# Mutational analysis of a minibinder against a four-helix bundle protein from Agathobaculum

Target, a four-helix bundle protein from Agathobaculum (possibly one domain of it): MSQNSILLEKSLHFSVRIVKLHRLLHRHEDDLSAELLKHAAAIGSAVSCADCALSRRDLAESLNEALRETAQTEYWLRLLTLTDDVDVRTGASLLSDCTELRRLLTAAASAAN
Starting design, a 67-residue minibinder: MRRAFYFPRLPGMSLEERVIAMLFVEPVLGRLPPEDREGFAVAPELLPPEEVEAAEREAERIRRERR

The two are predicted to dock like this:
């Protein structure tokens, strides 16, 4: 188990923020918020798998998956903000968090590949 | 010298962000067999000594700020 991993903490914290957003949007029967949640939670899930990798290949695959999921999450955040399902301030804040994760995962995936 | 793990420079990425990524990847690779670590560590001679020292200082700062 990796101790003190900032990347694990940031990915989990981001997932928590998205879960809370989804709960609010779900009350309004927003089908698109389920797609956002799926991809956002997959970021942290893939980072957790990377933390437990048993080979360099497993590490790289998990980090590449997490990176792809950040791109998906960014898309859904932008869509939900443009449709006014997410207010612009919340959308910008979450997008900022996701972009930070994408930069961190780009560096991590680059090192592992 | 300790072989330090350093990423290539990435545009728009701060030293702190690169070190955070390094602090995640390095322990995972350290638990793998040595043959799985080939090509992972950038050779120290490929990076200026000043960058190596700066990255090590940043890593130490980050460790101190966490428990």
């Amino acid at each position: 188990m990796s101790q003190n991993s900032i990347l694990l903490e940031k990915s989990l914290h981001f997932s928590v923020r998205i879960v809370k957003l989804h709960r609010l949007l779900h009350r309004h029967e927003d089908d698109l918020s389920a797609e956002l949640l799926k991809h956002a939670a997959a970021i942290g899930s893939a980072v957790s798998c990377a933390d437990c990798a048993l080979s360099r290949r497993d590490l790289a695959e998990s980090l590449n998956e997490a990176l792809r999921e950040t791109a998906q999450t960014e898309y859904w955040l932008r869509l939900l903000t443009l449709t006014d399902d997410v207010d612009v301030r919340t959308g910008a804040s979450l997008l900022s968090d996701c972009t930070e994760l994408r930069r961190l995962l780009t560096a991590a995936a680059s090192a592992a590949n | 010298m300790r072989r330090a793990f350093y990423f290539p420079r990435l545009p728009g990425m701060s030293l702190e962000e690169r070190v955070i990524a390094m602090l995640f990847v390095e322990p995972v690779l350290g638990r793998l067999p040595p043959e799985d670590r080939e090509g992972f560590a950038v050779a120290p001679e490929l990076l200026p000594p000043e960058e190596v020292e700066a990255a090590e200082r940043e890593a130490e700062r980050i460790r101190r700020e966490r428990r």

No binding was measured for this document; the structures, like the effects of every mutation, are computed predictions.

The site on the target was formed by three stretches of chain: Gln3 to Glu9 near the start, Val47 to Leu63 in the middle, and Glu100 to Ala112 near the end. Much of it was greasy, with Ile6, Leu7, Leu59, Leu104 and a run of small alanines at 107, 108, 111 and 112. Charged residues lay among these: Glu9, Asp51, Arg56, Glu100 and Arg103.

In the starting design, the binder's first helix supplied most of the contacts, through Glu17, Ile20, Ala21, Phe24, Val25, Val28, Leu29 and Arg31. The loop before it placed Phe7, Leu10 and Met13 along the target's last helix. The loop after it reached Arg56, and Arg66 in the second helix met the target's first residues. The starting design was the first running best.

## Trial 1: Val25Leu

This mutation, in the binder's first helix, was predicted to be neutral, and the running best was kept. Val25 had rested against target Ala108. The longer Leu25 kept that contact and added Leu59, while the neighboring binder residue Ala21 lost its contact with Ala107. The small gain and small loss may have offset each other.

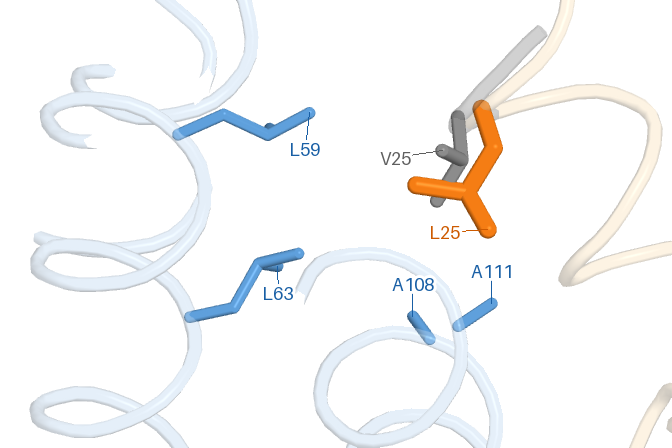
Close-up of Val25Leu, with the old side chain in gray, the new one in orange, and target residues Leu59, Leu63, Ala108 and Ala111 in blue. Only one of the repeated predictions is pictured each time, with dashes for its possible hydrogen bonds; the discussion ignores those that don't recur across predictions.

## Trial 2: Pro8Ile

The replacement of Pro8, in the binder's first loop, scored level with the running best, which stayed unchanged. Pro8 had only grazed target Ser110. Ile8 lay against both Ala107 and Ser110, a larger greasy contact than before. The contacts alone do not explain why this brought no predicted gain.

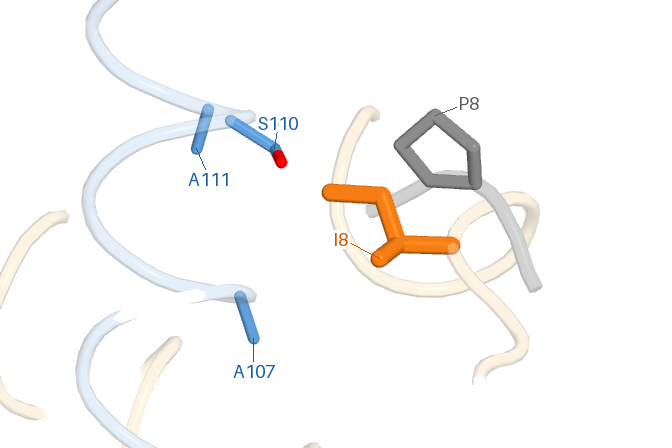
Close-up of Pro8Ile with target residues Ala107, Ser110 and Ala111.

## Trial 3: Phe5Leu

Exchanging one greasy side chain for another at position 5, in the same loop, was expected to leave affinity essentially unchanged. The running best stood. Neither Phe5 nor Leu5 held a lasting contact with the target, which probably accounts for the flat result. Elsewhere, binder Arg66 lost its packing against target Asn4, with no visible effect on the score.

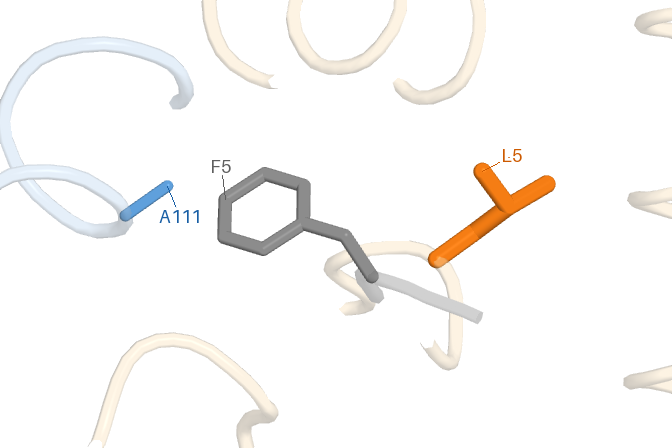
Close-up of Phe5Leu with target residue Ala111.

## Trial 4: Phe24Tyr + Leu29Phe

Together, these two mutations in the binder's first helix were predicted to be deleterious, and neither was carried forward. Phe24 had been buried among target Leu7, Leu8, Val47, Ala50 and Asp51. Tyr24 kept Leu7 and Val47, touched Ser5, and its side chain hydrogen-bonded to the backbone of Val47 and Asp51, but its packing on the other three was gone. Phe29 held Leu59, as Leu29 had, and added Arg56. Binder Val28 lost Asp51. Placing a polar hydroxyl in a mostly greasy pocket may have cost more than its hydrogen bonds returned, though the pair cannot be separated.

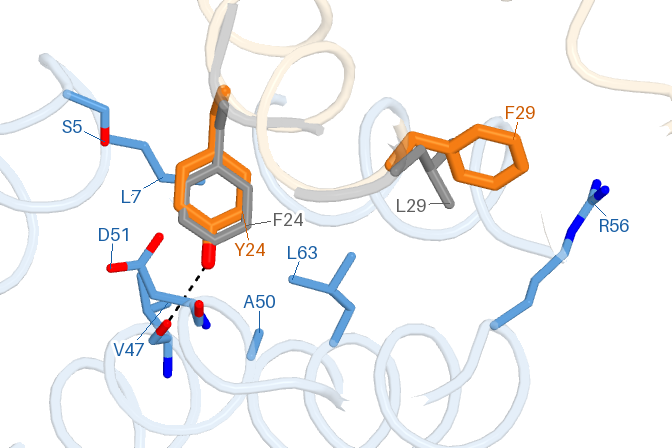
Close-up of Phe24Tyr and Leu29Phe with target residues Ser5, Leu7, Val47, Ala50, Asp51, Arg56 and Leu63.

## Trial 5: Leu10Met + Ile20Tyr

This pair, one mutation in the first loop and one in the first helix, was a much poorer predicted binder than the running best, which was retained. Leu10 had packed against target Thr106 and Ala107, and Ile20 against Ile6 and Leu104. With both replaced, the modelling gave no placement of the binder reliable enough to read contacts from. The cause therefore stayed open, as did the share of each mutation.

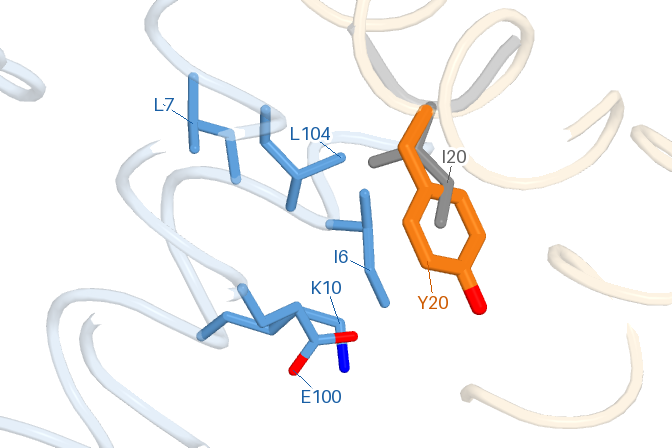
Close-up of Ile20Tyr with target residues Ile6, Leu7, Lys10, Glu100 and Leu104.

## Trial 6: Glu17Met

Removing the charge at position 17, in the first helix, was predicted to be neutral, so the running best did not change. Glu17 had formed a salt bridge with target Arg103 and packed on Leu104, but it also sat near Glu100, which carries the same negative charge. Met17 lay against all three residues without any charge pairing. Losing both an attraction and a repulsion, while keeping the packing, may explain the even score.

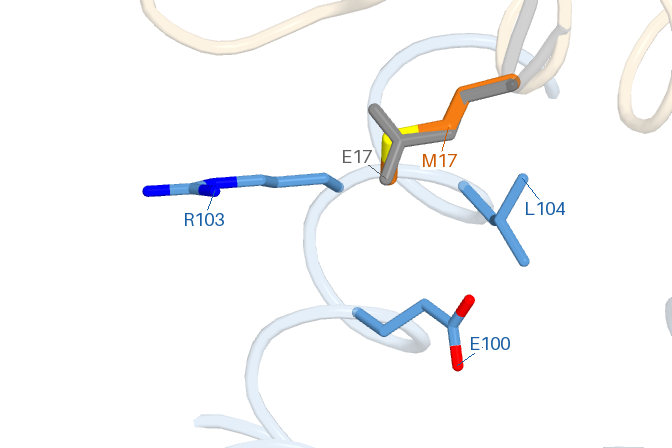
Close-up of Glu17Met with target residues Glu100, Arg103 and Leu104.

## Trial 7: Pro27Lys

This first-helix mutation was a better predicted binder than the running best and was carried forward. Pro27 had no lasting contact with the target, whereas Lys27 formed a salt bridge with Asp51. The attraction between opposite charges is the likeliest source of the gain. Nearby changes were mixed: binder Val25 gained target Ala111, Leu32 lost Arg56, and Arg66 lost its packing on Asn4.

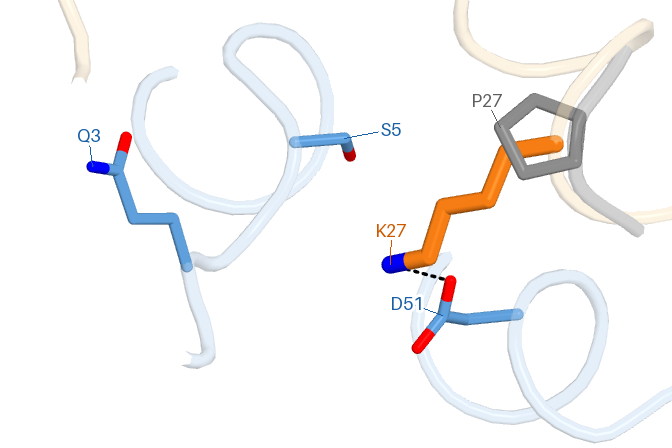
Close-up of Pro27Lys with target residues Gln3, Ser5 and Asp51.

## Trial 8: Phe7Tyr + Arg66Glu

Combined, the two mutations scored about level with the running best, which still carried Phe7 and Arg66. In the first loop, Phe7 had packed on target Ala107 and Ala111, and Tyr7 lost both. In the second helix, Arg66 had paired with Glu9, and its side chain had hydrogen-bonded to the backbone of Asn4. Glu66 lost the salt bridge but rested on Ser5 and Ile6, and its side chain hydrogen-bonded to the backbone of Ile6. So many lost contacts would suggest a drop, and the structure does not explain why none was predicted.

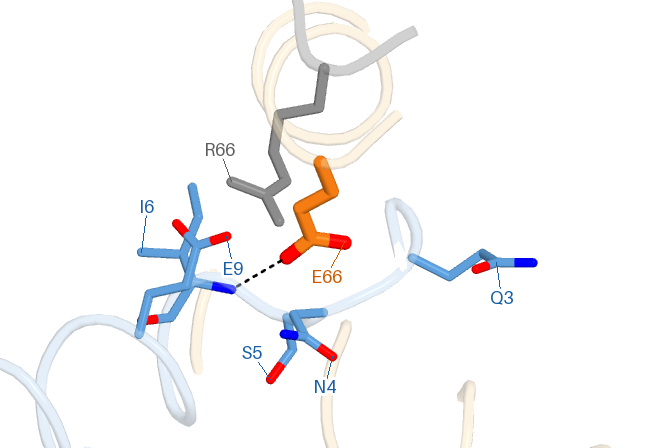
Close-up of Arg66Glu with target residues Gln3, Asn4, Ser5, Ile6 and Glu9.

## Trial 9: Leu32Phe

Placing an aromatic ring at position 32, in the loop after the first helix, was predicted to be neutral, and Leu32 stayed in the running best. Leu32 had packed on target Leu54 and Ser55; Phe32 kept both and added Ala53. Binder Phe40 gained Arg56 and Ala112, while Phe7 lost Ala107 and Leu29 lost Arg56. These scattered gains and losses may have roughly balanced.

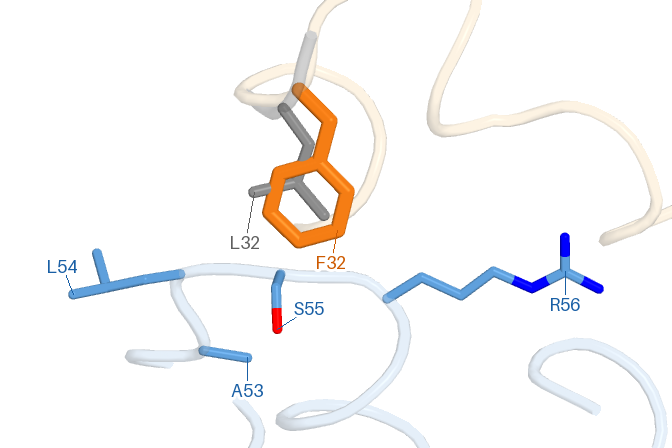
Close-up of Leu32Phe with target residues Ala53, Leu54, Ser55 and Arg56.

## Trial 10: Ala41Gly

Trimming this loop residue to glycine was predicted to be beneficial, and Gly41 entered the running best. Ala41 had no lasting contact with the target, while Gly41 came just within reach of Ala111. The backbone of binder Asp36 gained a hydrogen bond to Arg56, and Val25 lost its contact with Ala111. The smaller residue may have let the loop sit closer, but contacts this slight leave the explanation tentative.

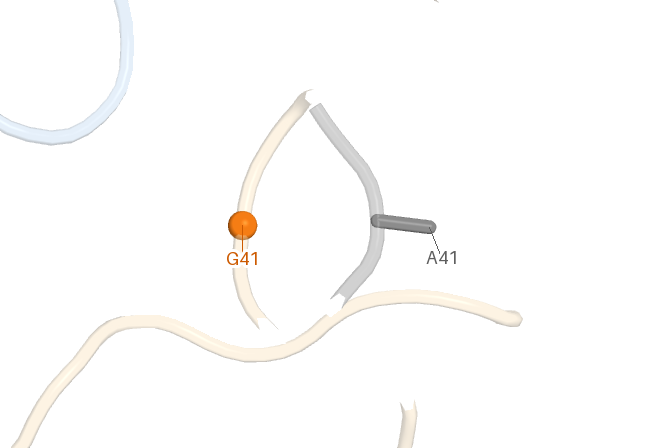
Close-up of Ala41Gly, with no target residue near enough to be drawn.

## Trial 11: Leu32Phe

With Gly41 now in place, this mutation scored above the running best and was carried forward. Leu32 had packed on target Leu54 and Ser55, and Phe32 covered those two and Arg56 as well. The backbone of binder Gly39 gained a hydrogen bond to Arg56, that of Asp36 lost one, and Leu29 let go of Leu59. The larger ring's broader contact may have helped. Since the same exchange had been neutral beside Ala41, its predicted value seems to depend on the surrounding loop.

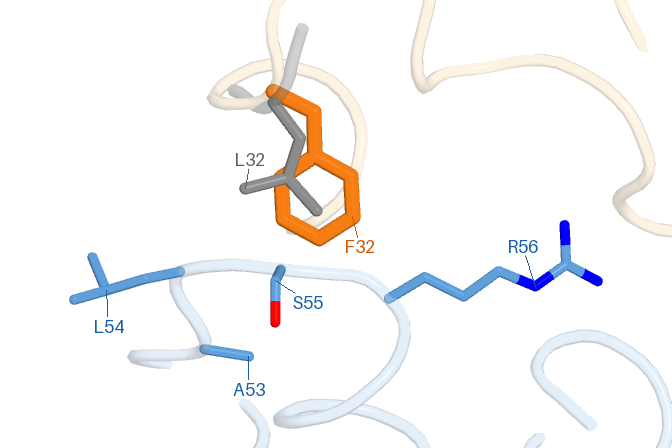
Close-up of Leu32Phe with target residues Ala53, Leu54, Ser55 and Arg56.

## Trial 12: Gly41Met

Putting a long side chain at position 41 was expected to reduce affinity severely, and Gly41 was retained. Met41 made no lasting contact with the target, and the light touch on Ala111 disappeared. Binder Leu10 gained Thr106 and Ala107, and Leu29 gained Leu59, but Phe7 lost Ala108 and the backbone of Gly39 lost its hydrogen bond to Arg56. A likely reading is that the bulk of methionine did not suit this spot, in keeping with the earlier gain on going from alanine to glycine.

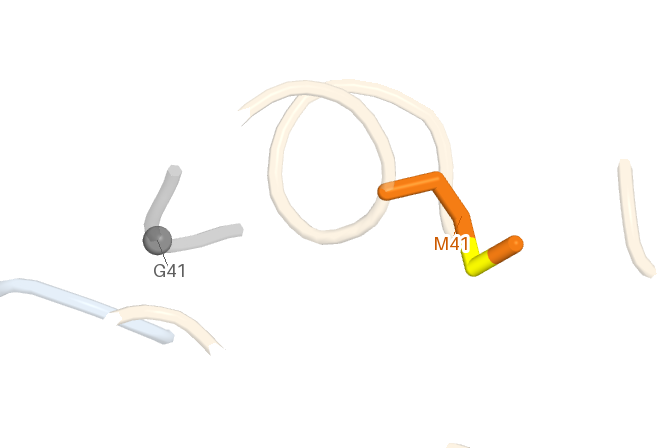
Close-up of Gly41Met, with the old binder laid onto the new pose and no target residue near enough to be drawn.

## Trial 13: Arg66Trp

This second-helix mutation was a far poorer predicted binder, and the running best kept Arg66. The arginine side chain had formed a salt bridge with target Glu9, hydrogen-bonded to the backbone of Asn4 and packed on Ile6. Trp66 rested on Ile6 and Glu9 but had neither polar interaction. Loss of the salt bridge alone is a weak explanation, because Glu66, tried together with Tyr7, had lost it too and scored level. Glu66 had, however, kept a side-chain hydrogen bond to the target's backbone, which may be the more telling difference.

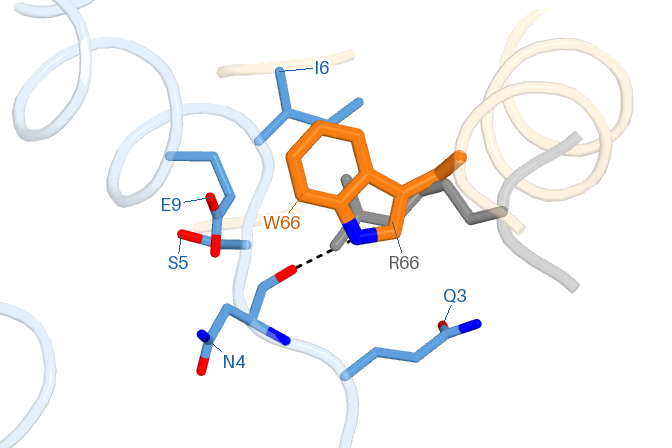
Close-up of Arg66Trp with target residues Gln3, Asn4, Ser5, Ile6 and Glu9.

## Trial 14: Ile20Tyr

Tested on its own, this first-helix mutation was predicted to be strongly deleterious, and Ile20 remained. Ile20 had packed on target Ile6, Leu7 and Leu104. Tyr20 kept Ile6 and Leu104 but exchanged Leu7 for Lys10. Its greater size and polar hydroxyl probably fitted this greasy patch poorly. The result also shows that Tyr20 could by itself bring a large predicted loss, though the effect of Met10 in the earlier pair remains unknown.

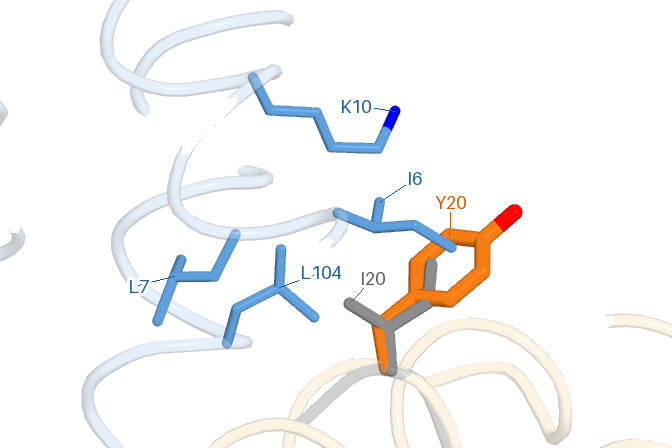
Close-up of Ile20Tyr with target residues Ile6, Leu7, Lys10 and Leu104.

## Trial 15: Met13Ser + Glu17Ala

The two truncations together scored below the running best, and both were left behind. Met13, in the first loop, had packed on target Leu104 and Ala107, whereas Ser13 reached nothing lastingly. Glu17 had bridged to Arg103 and lain on Leu104; Ala17 only brushed Leu104. The likeliest cause is the contact surface lost with two shorter side chains. Met17, which also lacked the salt bridge but kept its packing, had been neutral. The pair does not reveal which truncation mattered more.

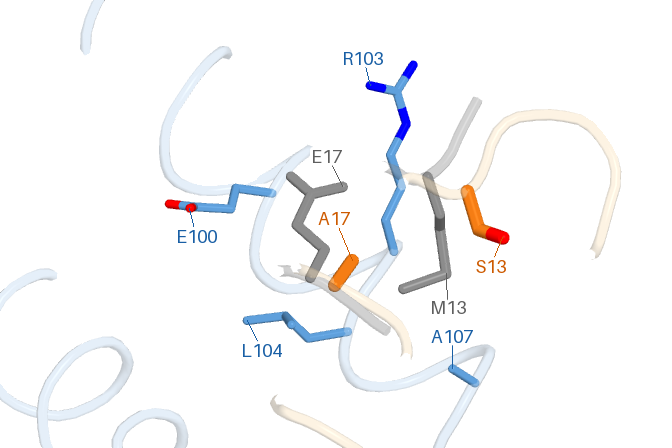
Close-up of Glu17Ala and Met13Ser with target residues Glu100, Arg103, Leu104 and Ala107.

## Trial 16: Phe7Ile + Glu16Arg

As a pair, these mutations were expected to enhance affinity, and both joined the running best. Phe7 had packed on target Ala107, Ala108 and Ala111; the smaller Ile7 kept the first and last. Glu16, in the first helix, had no lasting contact, and Arg16 came only into light contact with Ile6. Binder Leu10 and Ala21 gained Ala107, though Met13 and Ala21 lost Leu104. The contacts do not clearly account for the gain, nor can it be assigned to either mutation.

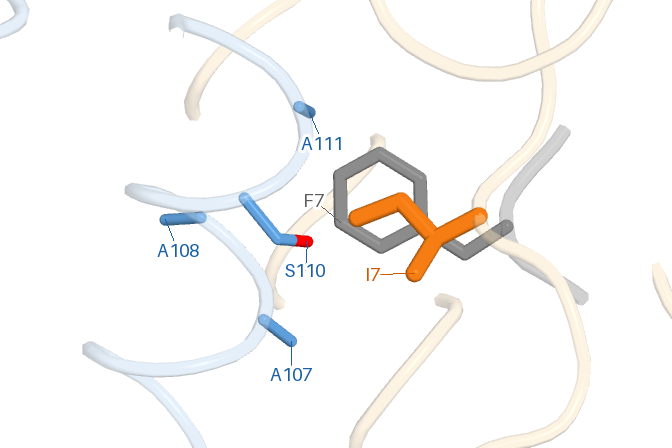
Close-up of Phe7Ile with target residues Ala107, Ala108, Ser110 and Ala111.

## Trial 17: Arg31Glu

Reversing the charge at this first-helix position was predicted to be neutral, and Arg31 stayed. Its side chain had hydrogen-bonded to the backbone of target Asp51, while Glu31 found no lasting partner. The hydrogen bond therefore appears to have contributed little to the prediction, though the contacts do not show why.

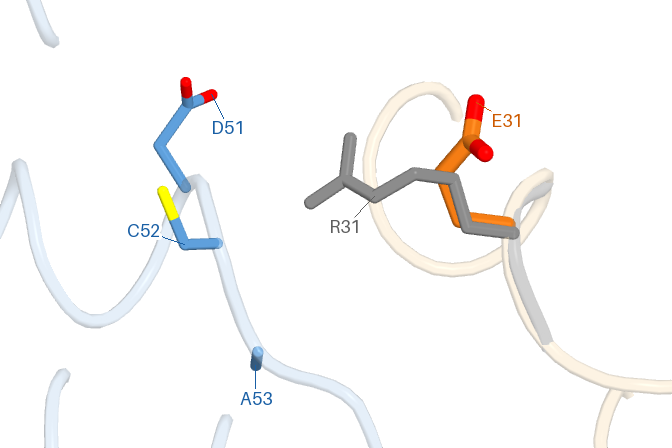
Close-up of Arg31Glu with target residues Asp51, Cys52 and Ala53.

## Trial 18: Ile20Val

Shortening the side chain at position 20 left the score level with the running best, and Ile20 was kept. Both Ile20 and Val20 packed on target Ile6 and Leu104. Two compact, greasy side chains filling the same role would be expected to score alike.

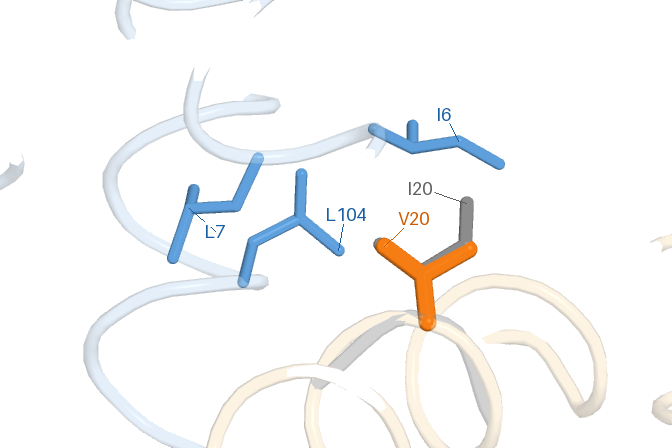
Close-up of Ile20Val with target residues Ile6, Leu7 and Leu104.

## Overall best design

The overall best was the design reached with Phe7Ile + Glu16Arg. It also carried Pro27Lys, Ala41Gly and Leu32Phe, and it scored far above the starting design.

Final design: MRRAFYIPRLPGMSLRERVIAMLFVEKVLGRFPPEDREGFGVAPELLPPEEVEAAEREAERIRRERR

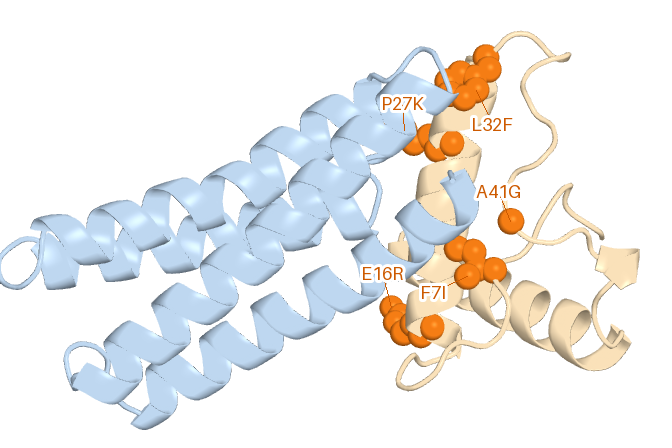
The whole final complex, with the target in pale blue, the binder in pale orange, and the side chains that differ from the start as orange spheres.

## What this target favors in a binder

The predictions favored a greasy first helix with charges at selected points. Position 20, against target Ile6 and Leu104, called for a compact aliphatic side chain: isoleucine and valine scored alike, and tyrosine was strongly disfavored. Phe24 filled the pocket around Leu7, Val47 and Ala50, and tyrosine there is best avoided, with the doubt that it was tried only alongside Leu29Phe. Valine or leucine served at position 25. Position 27 favored lysine, facing Asp51.

Along the target's last helix, position 17 accepted glutamate or methionine, both of which covered Leu104. Shortening positions 13 and 17 together was unfavorable. Isoleucine at position 7 belonged to a favorable pair, but its own share is unknown.

In the loop facing Arg56, phenylalanine at position 32 was favored once position 41 was glycine. Position 41 favored the smallest residue, and a long side chain there is to be avoided. In the second helix, Arg66 suited the stretch around Asn4, Ile6 and Glu9, and tryptophan did not. Glutamate was tolerated there, but only as part of a pair. Positions 5, 8 and 31 accepted the changes tried, so they appear to offer more freedom than the contacts at 20, 41 and 66.